Mutating a minibinder against bacterial tRNA pseudouridine synthase B

A tryptophan in a loop, just past an exposed strand edge, is the landmark of this site on bacterial tRNA pseudouridine synthase B. All structures here are computed, and every verdict on binding comes from a prediction of the interface, not a measurement.

Target: MIDGILIIDKPEGISSARVVFKIKKTLNLKKVGHTGTLDPFASGLLLICLNHATKKAGYFTDLDKTYLGTMILGISTDTQDLTGKVVKVNPIKQNNIEIKDIENAFQKFQGDIWQTPPMFSAIKSRGKPLYQLARKGIEIKVAPRKVIIFKLNLLAMSWNKYPAISFMVQSSKGTYIRTLCQDIGDYLGCGAYLAKLKRIKIGNISIEQSMPLDSFLKLSEEEQKTLILSSNLTALNII

Starting binder: MYKFFLVDSKGKIVKKVASEPQLRLSPEEKRREIREYLEENVGFAPELIDSVVEFLLDVVERDEEEE

The predicted pose of the binder on its target:
Amino acid sequence: MIDGILIIDKPEGISSARVVFKIKKTLNLKKVGHTGTLDPFASGLLLICLNHATKKAGYFTDLDKTYLGTMILGISTDTQDLTGKVVKVNPIKQNNIEIKDIENAFQKFQGDIWQTPPMFSAIKSRGKPLYQLARKGIEIKVAPRKVIIFKLNLLAMSWNKYPAISFMVQSSKGTYIRTLCQDIGDYLGCGAYLAKLKRIKIGNISIEQSMPLDSFLKLSEEEQKTLILSSNLTALNII
Amino acid sequence: MYKFFLVDSKGKIVKKVASEPQLRLSPEEKRREIREYLEENVGFAPELIDSVVEFLLDVVERDEEEE
Repeated sequence: MIDGILIIDKPEGISSARVVFKIKKTLNLKKVGHTGTLDPFASGLLLICLNHATKKAGYFTDLDKTYLGTMILGISTDTQDLTGKVVKVNPIKQNNIEIKDIENAFQKFQGDIWQTPPMFSAIKSRGKPLYQLARKGIEIKVAPRKVIIFKLNLLAMSWNKYPAISFMVQSSKGTYIRTLCQDIGDYLGCGAYLAKLKRIKIGNISIEQSMPLDSFLKLSEEEQKTLILSSNLTALNII
Repeated sequence: MYKFFLVDSKGKIVKKVASEPQLRLSPEEKRREIREYLEENVGFAPELIDSVVEFLLDVVERDEEEE
């Protein structure tokens, strides 16, 4: 029986479930799961649990994560990312928001913060996932949840009508980077949405240990099997 | 006005990567500029720096395509 963990770099444009399906098919596996959803527009680390290793998926889901992201200032969307419908537009001229304003906002959102989970999420209310209610136009009040932003670093800026801000963030489990971006945009007074997202660490597992999905799928079955890691947590250096 | 730039730890603009069309760098030149910036101004672990370089390069390249 093939058991263990694959460290996959998910490309943009494909769901986490679709990645799982492709790996299940190419290795003819009985049970395959992942350890924390990446939205279809996002890329980066997706840990794939094979057969008996699926019992450890919860442990990986609970690890801290590190992301690279790009938010767009001056536009808010209903999904809080580029896939949603625009709900507010506030074009910004370069001299109305300075780099110092961005740095102050980033400082405000480090440490313990409160997030209201997005309506377009898998969180359940009264037995139904929020995204199902959102598709029907139903909006409900969800209690804020405390999360921890361990690091939030400004990396790059693009000055135009809708400035693009690239950043690195390290956060606790259950943090919505989409919501972080919207909350920062609201703090700045202009709104924002998440346009690009890549997960680069899950705990101590880094993106450099991963293989791009398409590269993995082009390998022979024998080569694919050489990439399967033991699900023993000590052997993975996760602890 | 439409400039993509990198900032140091003090918020100073240190590099312009996707500035004017006539000043656009090749992808290889952009990688060099972004890597130099990251090594001098941001403390990424060596195992992550290549991924951060490619992430920022992709952002710059997409921004240039929209012009």

Residues numbered above 67 are the target's; lower numbers are the binder's unless stated. The binder's first strand pairs with the target strand leading to Trp159, while its second helix crosses the sheet near Leu68 and Lys196. The starting design is the current lead.

The first candidate has tyrosine in place of Phe5, a strand residue against Met157 and Trp159, and valine in place of Phe55, which rests on Leu68, Gly69, Lys196 and Lys198. The pair is predicted to diminish binding sharply. No reliable pose emerges, perhaps because valine cannot cover the ring's broad patch.

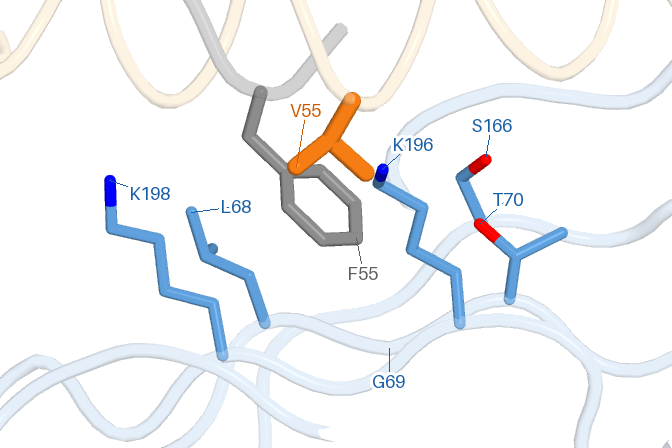
Valine in place of Phe55 near Leu68, Gly69, Lys196 and Lys198, with the old side chain gray, the new one orange and target residues blue. In every panel, a dashed line is a polar contact in that particular model; the description keeps to bonds found in a majority of the models.

Tyrosine in place of Phe5 now comes with glutamate in place of Asp58, which packs and forms a salt bridge with Lys196. This is predicted to diminish binding. The bridge and the backbone hydrogen bond to Met157 survive, but packing on Trp159 and Lys196 goes, as does Phe4's on Ser158, suggesting a looser fit.

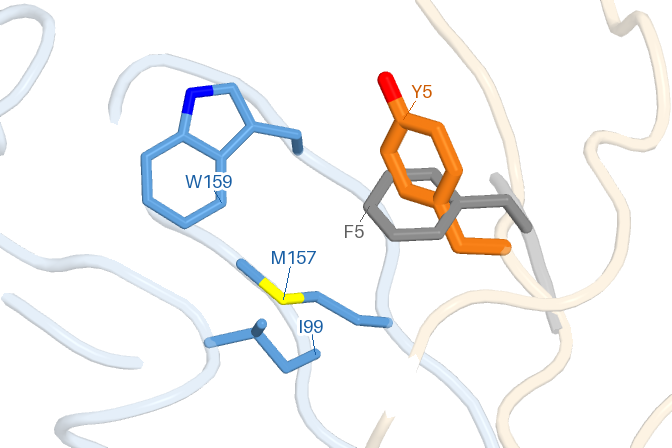
Tyrosine in place of Phe5, by Met157 and Trp159.

Next come aspartate in place of Phe4, which covers Ala156 and Ser158, and tyrosine in place of Ser51, which hydrogen-bonds to Glu208. Predicted binding falls steeply, and the binder has no settled position. Stripping away one ring or crowding in another could be responsible.

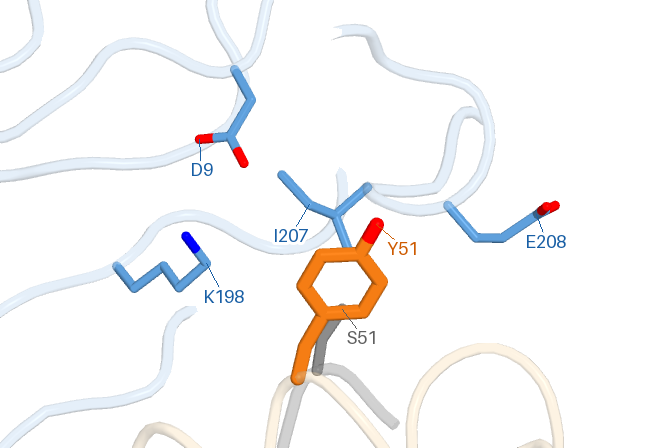
Tyrosine in place of Ser51, by Lys198, Ile207 and Glu208.

Tryptophan in place of Phe5, beside Trp159, is paired with glutamate in place of Phe55, over Leu68. They are predicted to diminish binding greatly, leaving the pose uncertain. Despite the neighboring lysines, position 55 may need nonpolar surface more than charge.

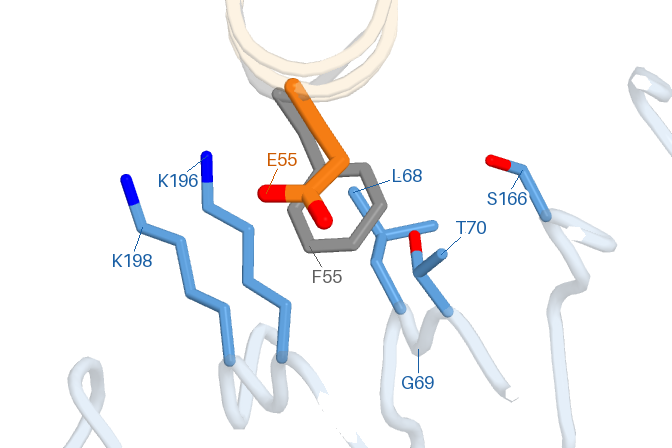
Glutamate in place of Phe55, by Leu68, Lys196 and Lys198.

The second helix takes asparagine in place of Glu47, which leans on Glu208, and phenylalanine in place of Leu56, which grazes Leu155, Ala156 and Ser166. A large loss of binding is predicted. With no dependable pose, one can only guess that the ring disturbs the helix's seating.

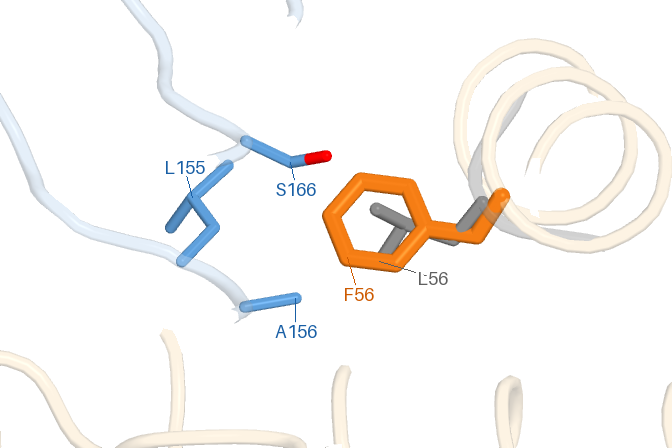
Phenylalanine in place of Leu56, by Leu155, Ala156 and Ser166.

Another candidate puts isoleucine in place of Phe5, against Met157 and Trp159, and threonine in place of Asp58, Lys196's partner. It is predicted to diminish binding. Ile5 keeps only the backbone bond, Thr58 scarcely reaches Lys196, and Arg62 loses its salt bridge to the target's Glu12. Lost packing and lost charge pairing may both count.

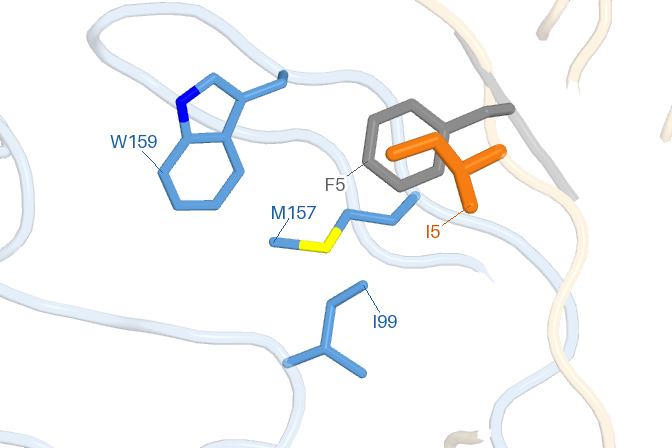
Isoleucine in place of Phe5, by Met157 and Trp159.

Alanine in place of Met1, which has no steady contact, accompanies lysine in place of Phe55, on the Leu68 patch. Modelled binding diminishes severely, with no trustworthy pose. Lysine is the likelier cause, since it removes the ring and brings positive charge toward two target lysines.

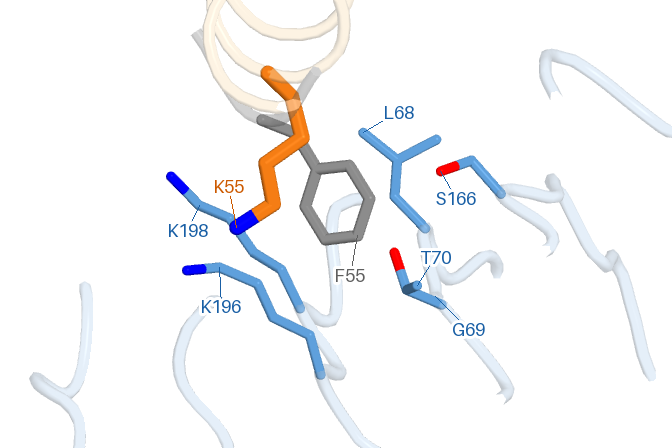
Lysine in place of Phe55, by Leu68, Lys196 and Lys198.

Isoleucine in place of Val52, which touches Leu68, joins glutamate in place of Leu56, near Leu155 and Ala156. The combination is predicted to diminish binding heavily, and placement is again unresolved. Extra bulk or a charge in greasy surroundings might explain it.

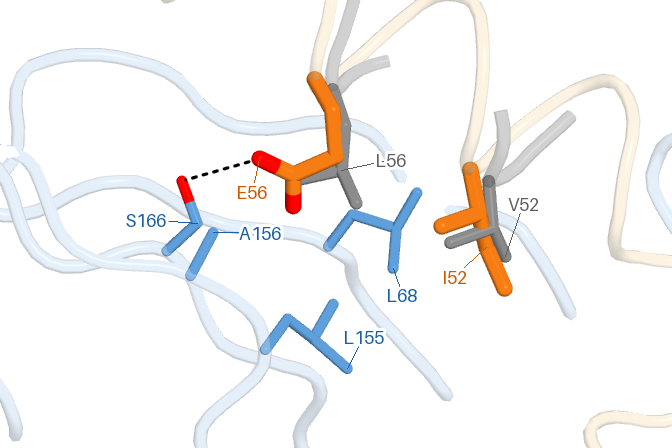
Isoleucine in place of Val52 and glutamate in place of Leu56, by Leu68, Leu155 and Ala156.

Tryptophan goes in place of both Tyr37, which hydrogen-bonds to the Leu155 backbone, and Phe44, which packs on Leu155 and Met168. Binding is predicted to diminish. Trp37 only brushes Leu155 and Trp44 keeps just Met168, so the larger rings seem to fit poorly around that leucine.

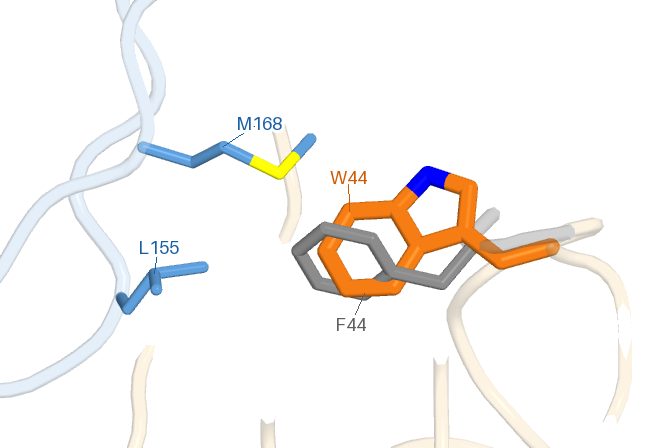
Tryptophan in place of Phe44, by Leu155 and Met168.

The following candidate carries alanine in place of Ser51, Glu208's hydrogen-bond partner, and glutamate in place of Val59, which packs on Lys196. It is predicted to boost binding and becomes the current lead. Glu59 forms a salt bridge with Lys196 and a hydrogen bond with Thr70, while Ala51 lightly touches Leu68, Ile200 and Ile207. The new polar pairing is a plausible reason, though alanine may also suit its nonpolar neighbors.

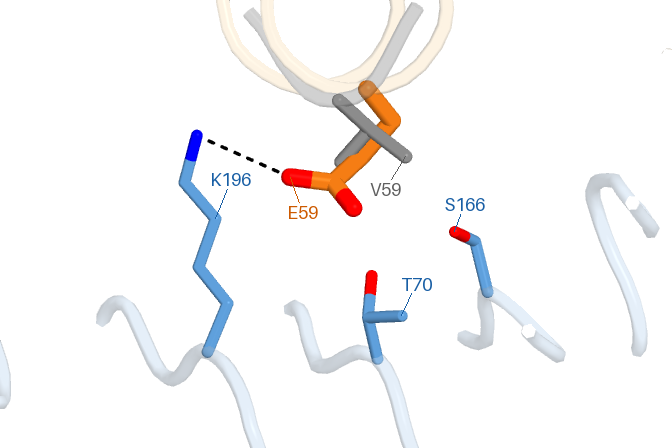
Glutamate in place of Val59, by Thr70 and Lys196.

Onto this lead go glutamate in place of Gly11, a loop residue skimming Ile99, Glu103 and Leu154, and isoleucine in place of Leu56, at the edge of Leu155. These are predicted to diminish binding. Glu11 finds no partner, Ile56 barely meets Leu155, and backbone bonds from Lys3 to Trp159 and Val7 to Leu155 disappear. The loop may need glycine's flexibility to keep the strands paired.

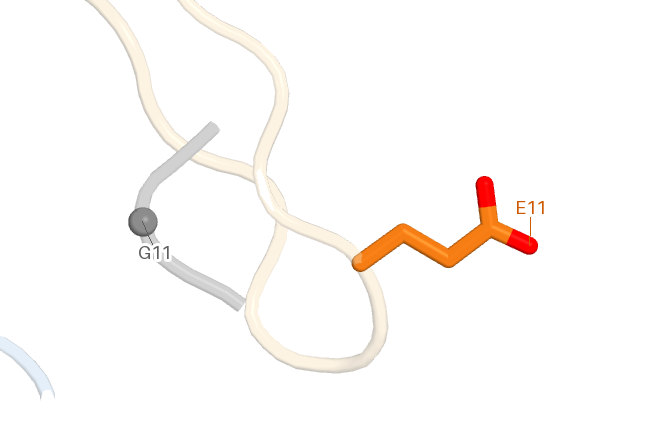
Glutamate in place of Gly11, with the old binder laid onto the new pose and no target residue close enough to draw.

Glutamine in place of Val42, which sits on Leu155, is combined with alanine in place of Val52, on Leu68. Together they are predicted to boost binding, making this the current lead. Gln42 keeps the packing and adds hydrogen bonds to Asn153 and the Leu154 backbone. Ala52 only grazes Leu68, but Phe44 now reaches it, and Tyr37 packs on Leu155. The amide probably satisfies the strand edge, and alanine may allow closer seating.

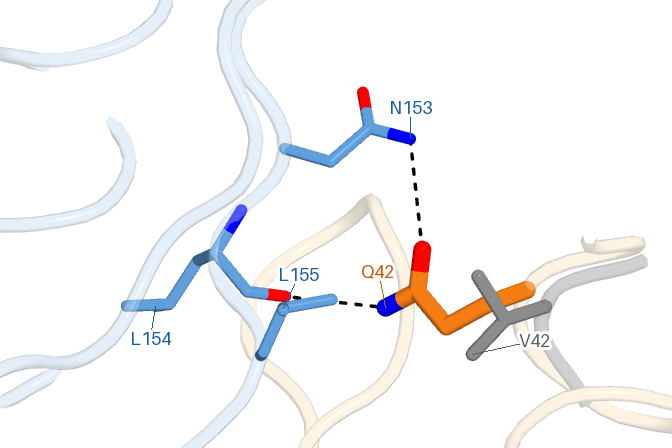
Glutamine in place of Val42, by Asn153, Leu154 and Leu155.

Then come glutamate in place of Leu48, which packs on Ile200, and leucine in place of Glu66, which brushes Asn160. The prediction is a large drop in binding. Glu48 keeps Ile200 and gains a salt bridge to Lys201, Leu66 has no steady contact, and Tyr37 stops packing on Leu155. These contacts do not explain so large a loss.

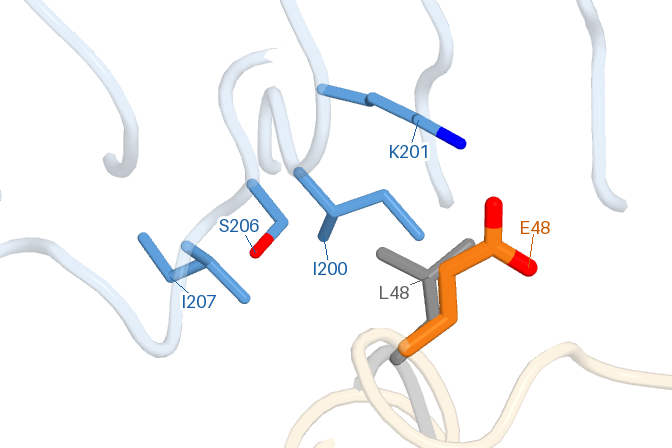
Glutamate in place of Leu48, by Ile200 and Lys201.

Isoleucine in place of Val7, which lies on Leu154, Leu155 and Met157, arrives with phenylalanine in place of Tyr37, which packs and hydrogen-bonds at Leu155. Predicted binding is essentially unchanged, and the current lead stays. Ile7 keeps its backbone bond and packs on Leu154 and Ala156, while Phe37 keeps only the packing. The hydroxyl may be dispensable, or offset by new contacts at Ser158 and Asn160.

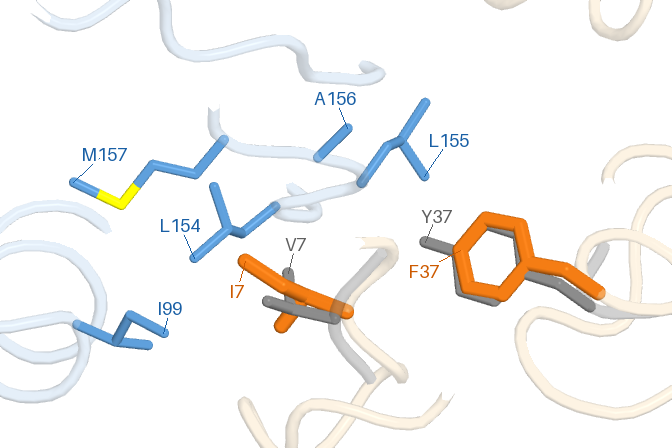
Isoleucine in place of Val7 and phenylalanine in place of Tyr37, by Leu154, Leu155 and Ala156.

A further candidate has asparagine in place of Phe4, over Ala156 and Ser158, and leucine in place of Glu59, partner of Thr70 and Lys196. It is predicted to diminish binding. Asn4 hydrogen-bonds to Ser158 and Leu59 packs on Ala156, apparently too little to repay the missing ring and salt bridge.

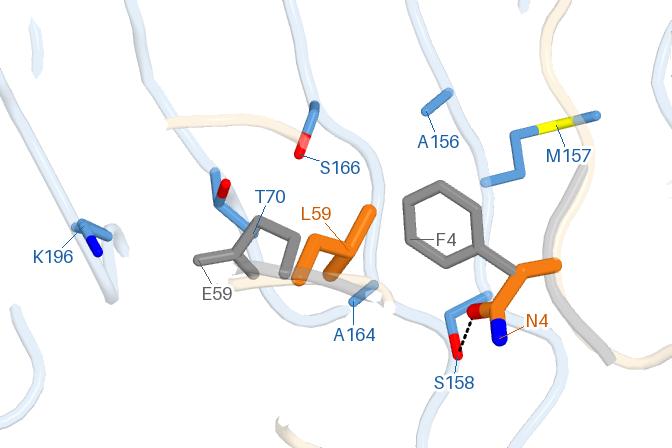
Asparagine in place of Phe4 and leucine in place of Glu59, by Thr70, Ala156, Ser158 and Lys196.

Tyrosine in place of Lys3, whose backbone pairs with Trp159, comes with alanine in place of Leu48, on Ile200. This is predicted to diminish binding drastically. Tyr3 loses the backbone bond and Ala48 hardly touches Ile200, which likely loosens both strand and helix.

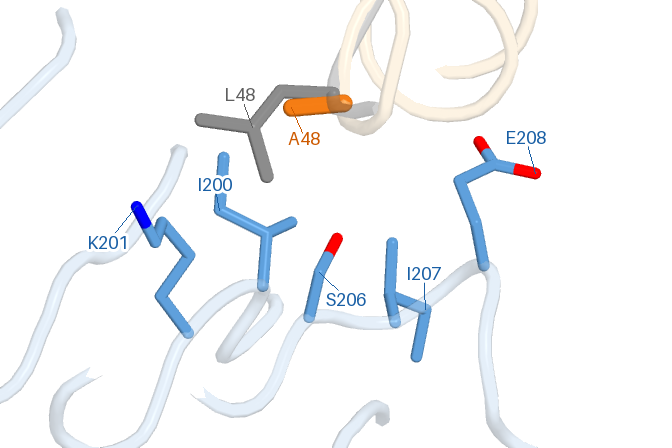
Alanine in place of Leu48, by Ile200, Lys201 and Ser206.

The best design carries Gln42, Ala51, Ala52 and Glu59. It has a confidently modelled interface and is predicted to bind far better than the start.

Final binder: MYKFFLVDSKGKIVKKVASEPQLRLSPEEKRREIREYLEENQGFAPELIDAAVEFLLDEVERDEEEE

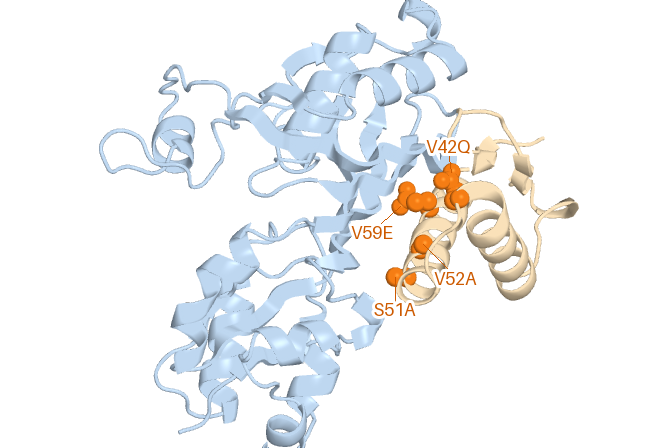
The whole final complex, with the target pale blue, the binder pale orange and the mutated side chains as orange spheres.

Since mutations came in pairs, each position's preference is an inference. The predictions favor a binder strand whose positions 3, 5 and 7 pair with the backbone of Trp159, Met157 and Leu155, with phenylalanines at 4 and 5 and glycine at 11. Around Leu155 they favor tyrosine or phenylalanine at 37, glutamine at 42 and phenylalanine at 44. On the second helix they favor leucine at 48 and 56, alanine at 51 and 52, phenylalanine at 55 over Leu68, and acids at 58 and 59 facing Lys196. They disfavor shrinking or charging positions 48 and 55, tryptophans around Leu155, and changes that break the strand pairing.